Researcher: The target is the bacterial 30S ribosomal protein S7.

Target sequence: MVIGQVKEKAGQDPVGVLDKALKNIMPVLEVRPRRVGGATYQVPIEVRPDRRMSLGLRWLVDYARQRKDRRTMSDKLAAEILDASGGQGGAVKKREDTHKMAEANKAFAHYRW

Starting minibinder sequence: MSEPEELMEELSEIVSSDPKNKELMKLYLFAAVILDRAGKINIDRYVDSYREKLEEQGVELSDEEVEEAKREAEEFLRS

Modeller: Every structure and binding effect discussed here is predicted by computation, not measured in a laboratory.

Researcher: What does A31E do in the binder's second helix?

Modeller: Predicted affinity falls. Binder A31 rests against target L57, and the glutamate design has no reliably modelled pose. A charge beside that leucine is probably costly to bury.

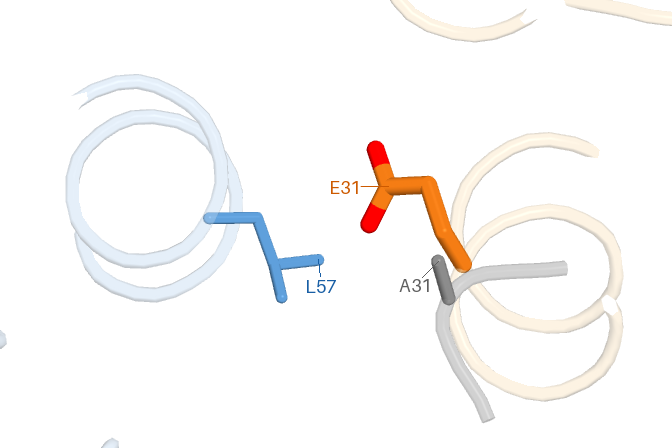
A31E beside target L57, with the old side chain gray, the new one orange and target residues blue. In every panel, a dashed line is a polar contact in that particular model; the text goes by what most predictions agree on, which may be fewer bonds.

Researcher: What about N21D/K53R?

Modeller: The pair is disfavored by the calculation. Binder N21, in a loop, only grazes target S74, while binder K53, in helix 3, has no consistent partner on the target. The new pose is uncertain, and these sparse contacts do not explain the loss.

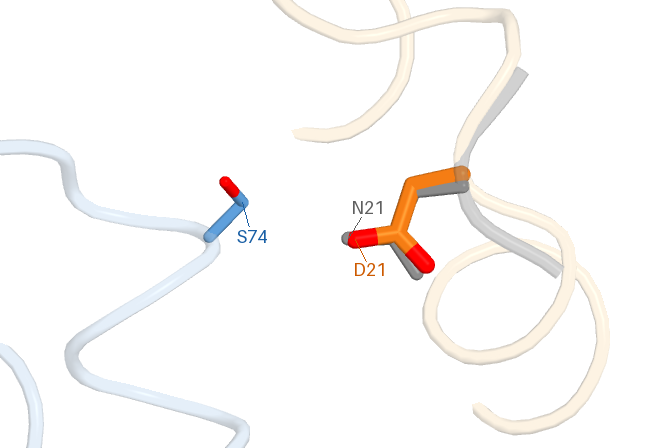
N21D near target S74, with the variant overlaid on the parent's pose.

Researcher: And E65L/E72L, in helix 4?

Modeller: Predicted affinity rises sharply, and this becomes the parent sequence. Binder position 72 touches target V15 before and after, and leucine plausibly suits that nonpolar neighbor better than glutamate. Position 65 makes no lasting contact either way, but the substitutions come together, so neither earns sole credit. Elsewhere, binder I34 and F76 gain contacts with target L57 and M53, respectively, while binder D18 loses its hydrogen bond to target S74.

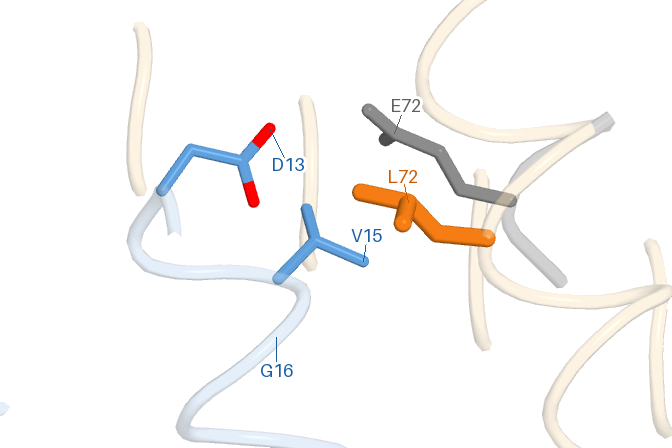
E72L with target D13, V15 and G16.

Researcher: What if that leucine changes again, with L72R?

Modeller: This design is expected to be a much stronger binder and is carried forward. Where leucine lies against target V15, arginine hydrogen-bonds to the backbone of target V15 and G16 and leans on G16. Its long side chain ends in hydrogen-bond donors that leucine lacks, which may explain the gain. Binder E3 also acquires a salt bridge with target R58.

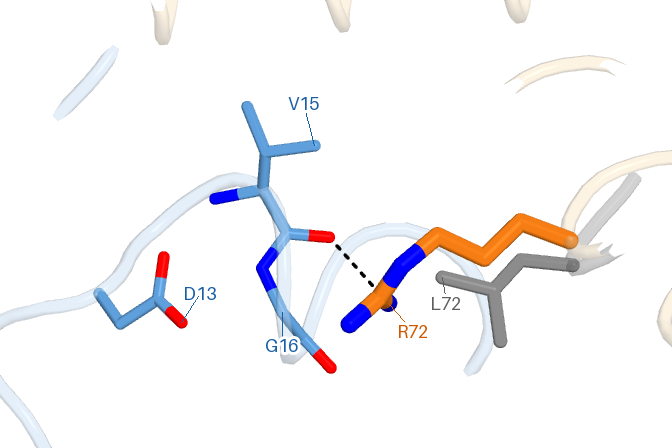
L72R with target D13, V15 and G16.

Researcher: How does L7Y fare in helix 1?

Modeller: Predicted affinity decreases steeply. Binder L7 nestles among target L57, R58 and V61, and with tyrosine the binder cannot be placed with confidence. The larger ring and its hydroxyl may fit poorly on a surface that accommodates leucine.

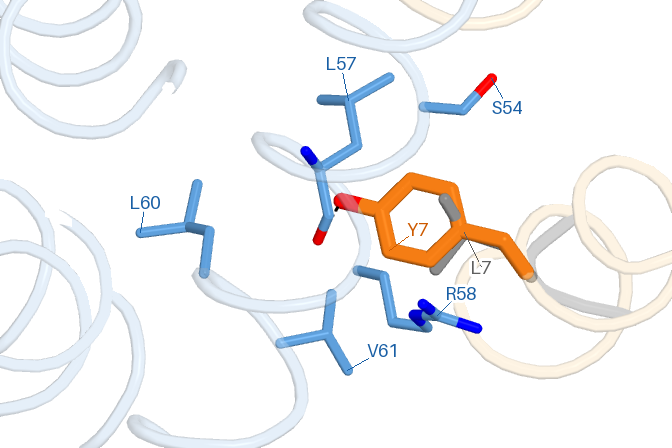
L7Y among target S54, L57, R58, L60 and V61.

Researcher: What comes of A31W/F76Q?

Modeller: The calculation strongly disfavors it. In the parent, binder A31 meets target L57, and binder F76 in helix 4 spreads across target D19, L22, K23 and M26. No dependable pose emerges for the variant. Tryptophan may crowd the first site while glutamine gives up broad aromatic packing at the second, though their effects cannot be separated.

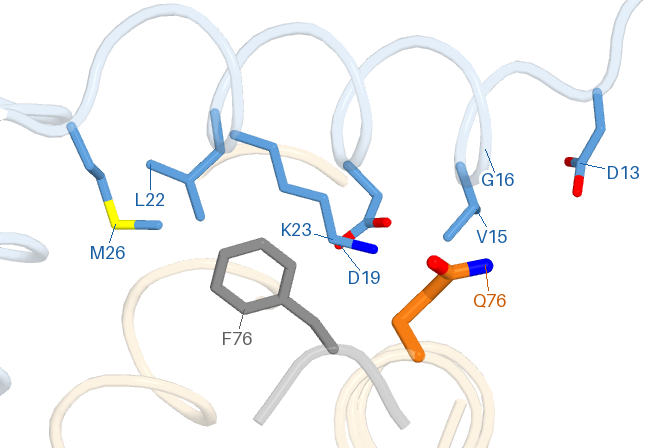
F76Q with nearby target residues, including D19, L22, K23 and M26.

Researcher: What happens with A31G?

Modeller: A much weaker binder is expected. Glycine removes the methyl group that meets target L57, and the binding geometry becomes uncertain. It also tends to destabilize helices, so both lost packing and a looser helix 2 could contribute.

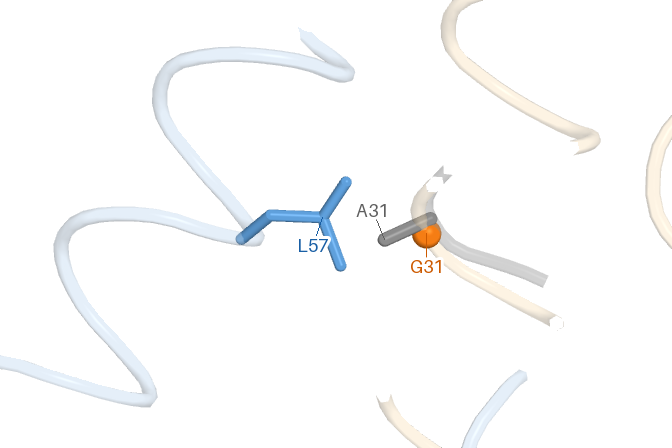
A31G beside target L57.

Researcher: And L7K?

Modeller: Predicted affinity falls sharply. Lysine keeps contact with target R58 and forms a salt bridge with target D62, but gives up leucine's contacts with target L57 and V61. The binder shifts, parting its L11 from target V61 and breaking the bridge between its E10 and target R58. The new charge pair apparently cannot repay the lost nonpolar packing.

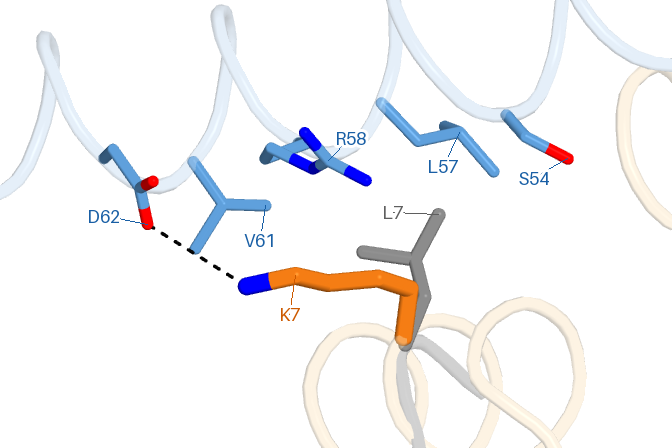
L7K among target S54, L57, R58, V61 and D62.

Researcher: What does L7Y/F30M give?

Modeller: This combination is heavily disfavored by the calculation. It replaces both the leucine against target L57, R58 and V61 and the helix 2 ring against target L18 and L22, leaving no trustworthy pose. L7Y alone already brings a large predicted loss, so this says little about methionine at binder position 30.

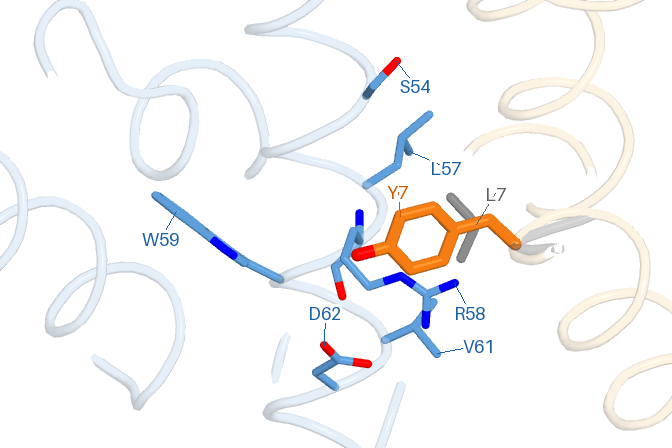
L7Y near target L57, R58 and V61, with the variant overlaid on the parent's pose.

Researcher: How about L11V/E23D?

Modeller: Predicted affinity decreases. In helix 1, binder L11 sits against target V61, which the shorter valine hardly reaches. In helix 2, binder E23 lies near the similarly negative target D13, whereas aspartate contacts target M1 and P14. Binder F30 gains contact with target V15, and binder R72 forms a salt bridge with target D13. Thinner packing at position 11 may outweigh these gains, but neither substitution is isolated.

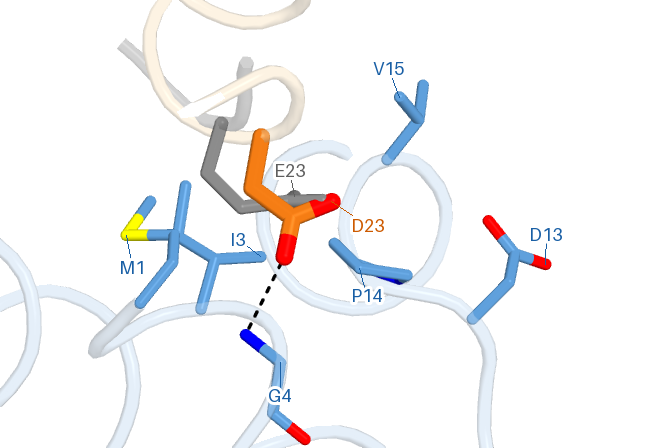
E23D with nearby target residues, including M1, D13 and P14.

Researcher: What is the effect of E3D/A38G?

Modeller: The design is expected to bind far more weakly. Aspartate at binder position 3 keeps the salt bridge to target R58 and adds a backbone hydrogen bond to it. Binder A38 rests on target D50, which glycine only brushes, and binder F30 gains contact with target D19. These changes hardly explain so large a loss, although glycine may destabilize helix 2.

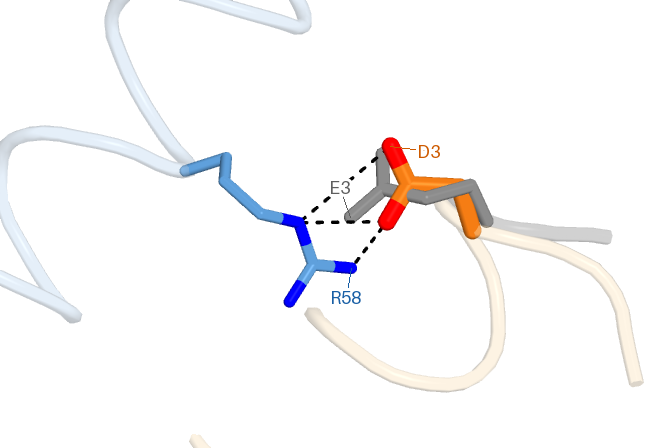
E3D beside target R58.

Researcher: What does E23I do?

Modeller: Predicted affinity increases, and the substitution joins the parent sequence. In place of a glutamate close to target D13, the binder has an isoleucine against target P14, I81 and L82. Relieving repulsion and covering a nonpolar patch probably both help. There are trade-offs: binder F30, L35 and K40 lose their packing against target L22, L57 and D50, respectively.

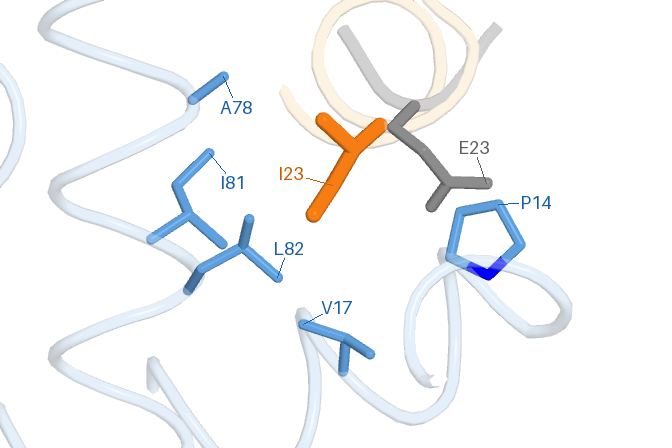
E23I near target P14, I81 and L82, with the earlier binder overlaid on the variant's pose.

Researcher: What about R72L in this background?

Modeller: Predicted affinity drops steeply. Both side chains contact target V15 here, so local packing does not explain the difference. Binder F30 regains target L22, but binder E3 loses its salt bridge to target R58. The exchange favors arginine over leucine in both directions, even though arginine's earlier backbone hydrogen bonds are not evident in this parent.

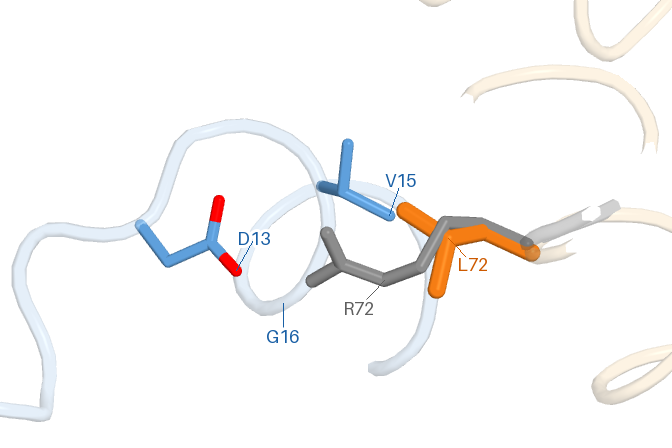
R72L with target D13, V15 and G16.

Researcher: And A31Q/R72L?

Modeller: It is strongly disfavored by the calculation. The parent's A31 and R72 touch target L57 and V15, respectively, but the variant's placement is too uncertain to assign contacts. Since R72L is very costly alone, glutamine's share is unclear.

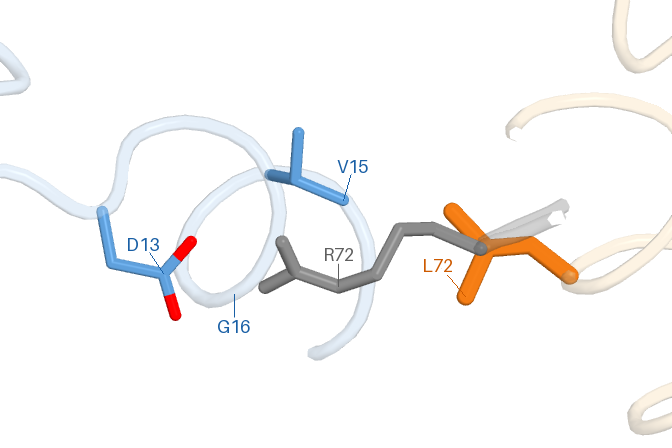
R72L from the A31Q/R72L design, near target D13, V15 and G16.

Researcher: How does L27A/I34V turn out?

Modeller: The prediction is for a much weaker binder. Both substitutions trim helix 2. Binder L27 reaches target L18, L77 and I81, whereas alanine only skims L18 and I81. Valine at binder position 34 keeps target M53 but loses L57. Binder F30, L35 and K40 recover their earlier contacts, apparently too little to replace the missing hydrophobic bulk.

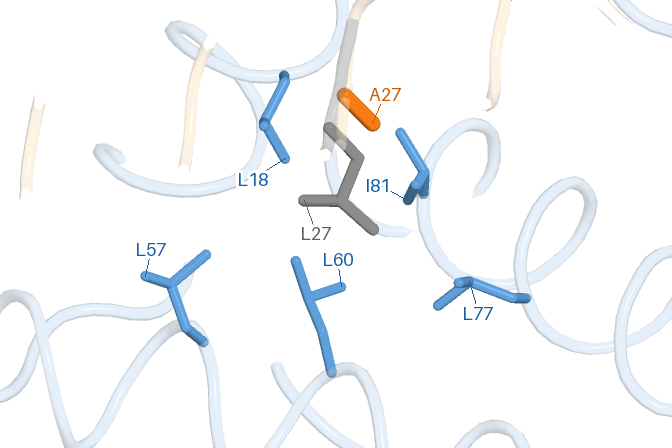
L27A among target L18, L57, L60, L77 and I81.

Researcher: What follows from E10R in helix 1?

Modeller: Predicted affinity falls by a wide margin. Binder E10 forms salt bridges with target R58 and R65, despite lying near the negative target D62. The arginine design yields no reliable pose. Reversing the charge presumably replaces attraction to those arginines with repulsion.

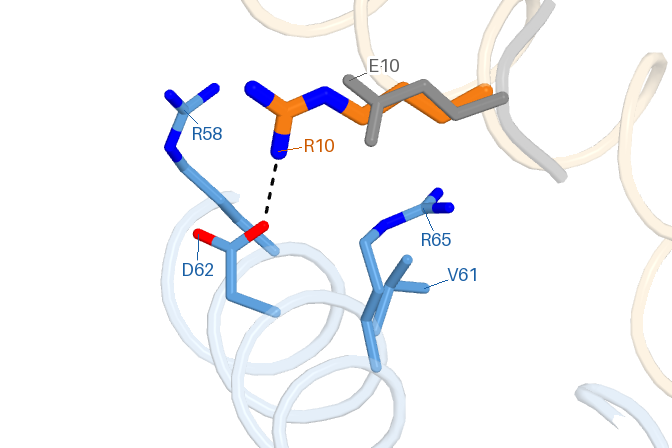
E10R with target R58, V61, D62 and R65.

Researcher: What about A31Q/I34V?

Modeller: The calculation disfavors it. Glutamine keeps alanine's contact with target L57, adds M53 and hydrogen-bonds to S54. Valine keeps target M53 but trades L57 for D50. Meanwhile, binder L7 loses target R58 and V61, and binder L11 also loses V61. A larger residue can therefore fit at position 31 in this model, but the pair may disturb the packing of helix 1.

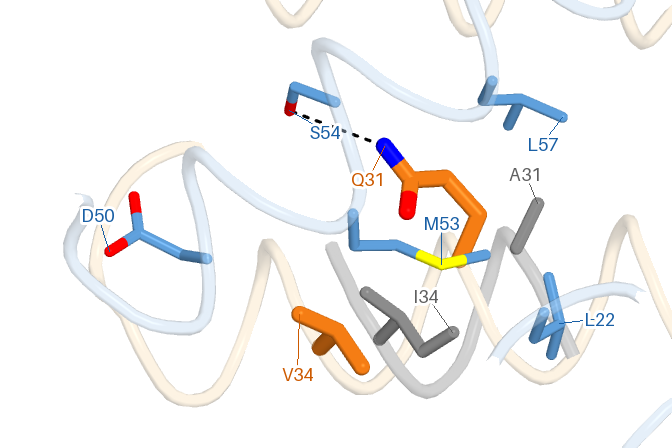
A31Q/I34V with target L22, D50, M53, S54 and L57.

Researcher: And K26A/I34V, both in helix 2?

Modeller: A weaker binder is expected. Binder K26 lies against target V15, while alanine touches both P14 and V15. Valine again retains target M53 without L57. In helix 1, binder L7 loses target V61, and binder E10 loses its bridge to target R58. Those losses may account for the decline, but neither substitution can be blamed alone.

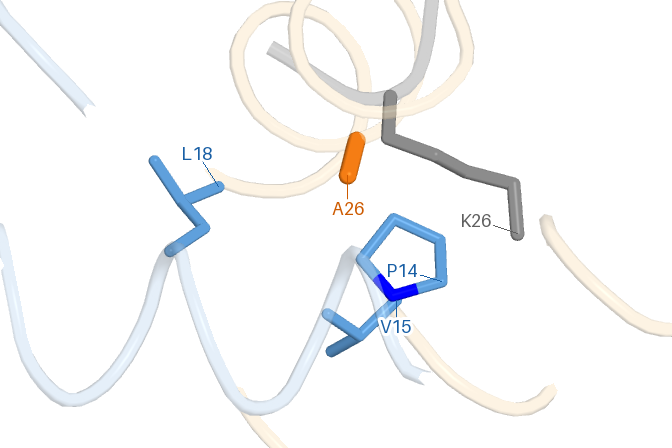
K26A with target P14, V15 and L18.

Researcher: Which design comes out best overall?

Modeller: The one carrying E23I/E65L/E72R relative to the start. Its predicted affinity is much higher than the starting design's, and its interface is modelled with confidence.

Final sequence: MSEPEELMEELSEIVSSDPKNKILMKLYLFAAVILDRAGKINIDRYVDSYREKLEEQGVELSDELVEEAKRRAEEFLRS

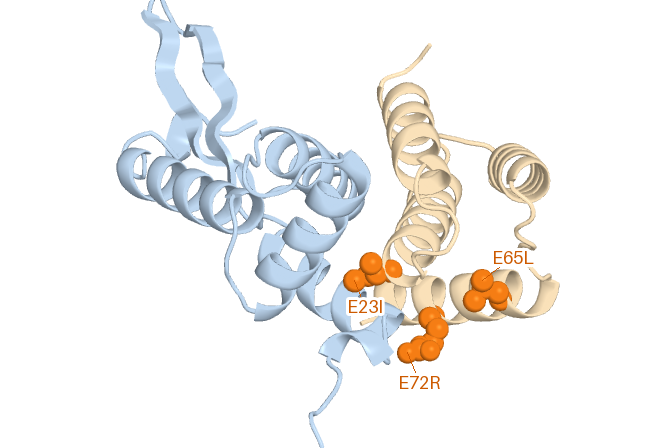
The whole final complex, with the target pale blue, the binder pale orange and side chains that differ from the start as orange spheres.

Researcher: What does this target want from a binder?

Modeller: The predictions favor closely fitted nonpolar side chains bordered by complementary charges. On binder helix 1, that means leucines at 7 and 11 against the target's L57 and V61 patch, and glutamates at 3 and 10 for target R58, with E10 also reaching R65.

On helix 2, they favor isoleucine at 23 for target P14, I81 and L82, leucine at 27 for target L18, L77 and I81, alanine at 31 against target L57, and isoleucine at 34 across target M53 and L57. On helix 4, they favor arginine at 72 beside target V15, and phenylalanine at 76 over target L22 and M26. Support for positions 3, 11, 27, 34 and 76 comes from paired substitutions and is less certain, and binder L65 is retained without a demonstrated role.

The calculations argue against tyrosine or lysine at 7, arginine at 10, glutamate or glycine at 31, exchanging R72 for leucine, and shortening the hydrophobic side chains at the interface. An added salt bridge or hydrogen bond is not enough to raise predicted affinity in the designs that also loosen helix 1's packing against target V61.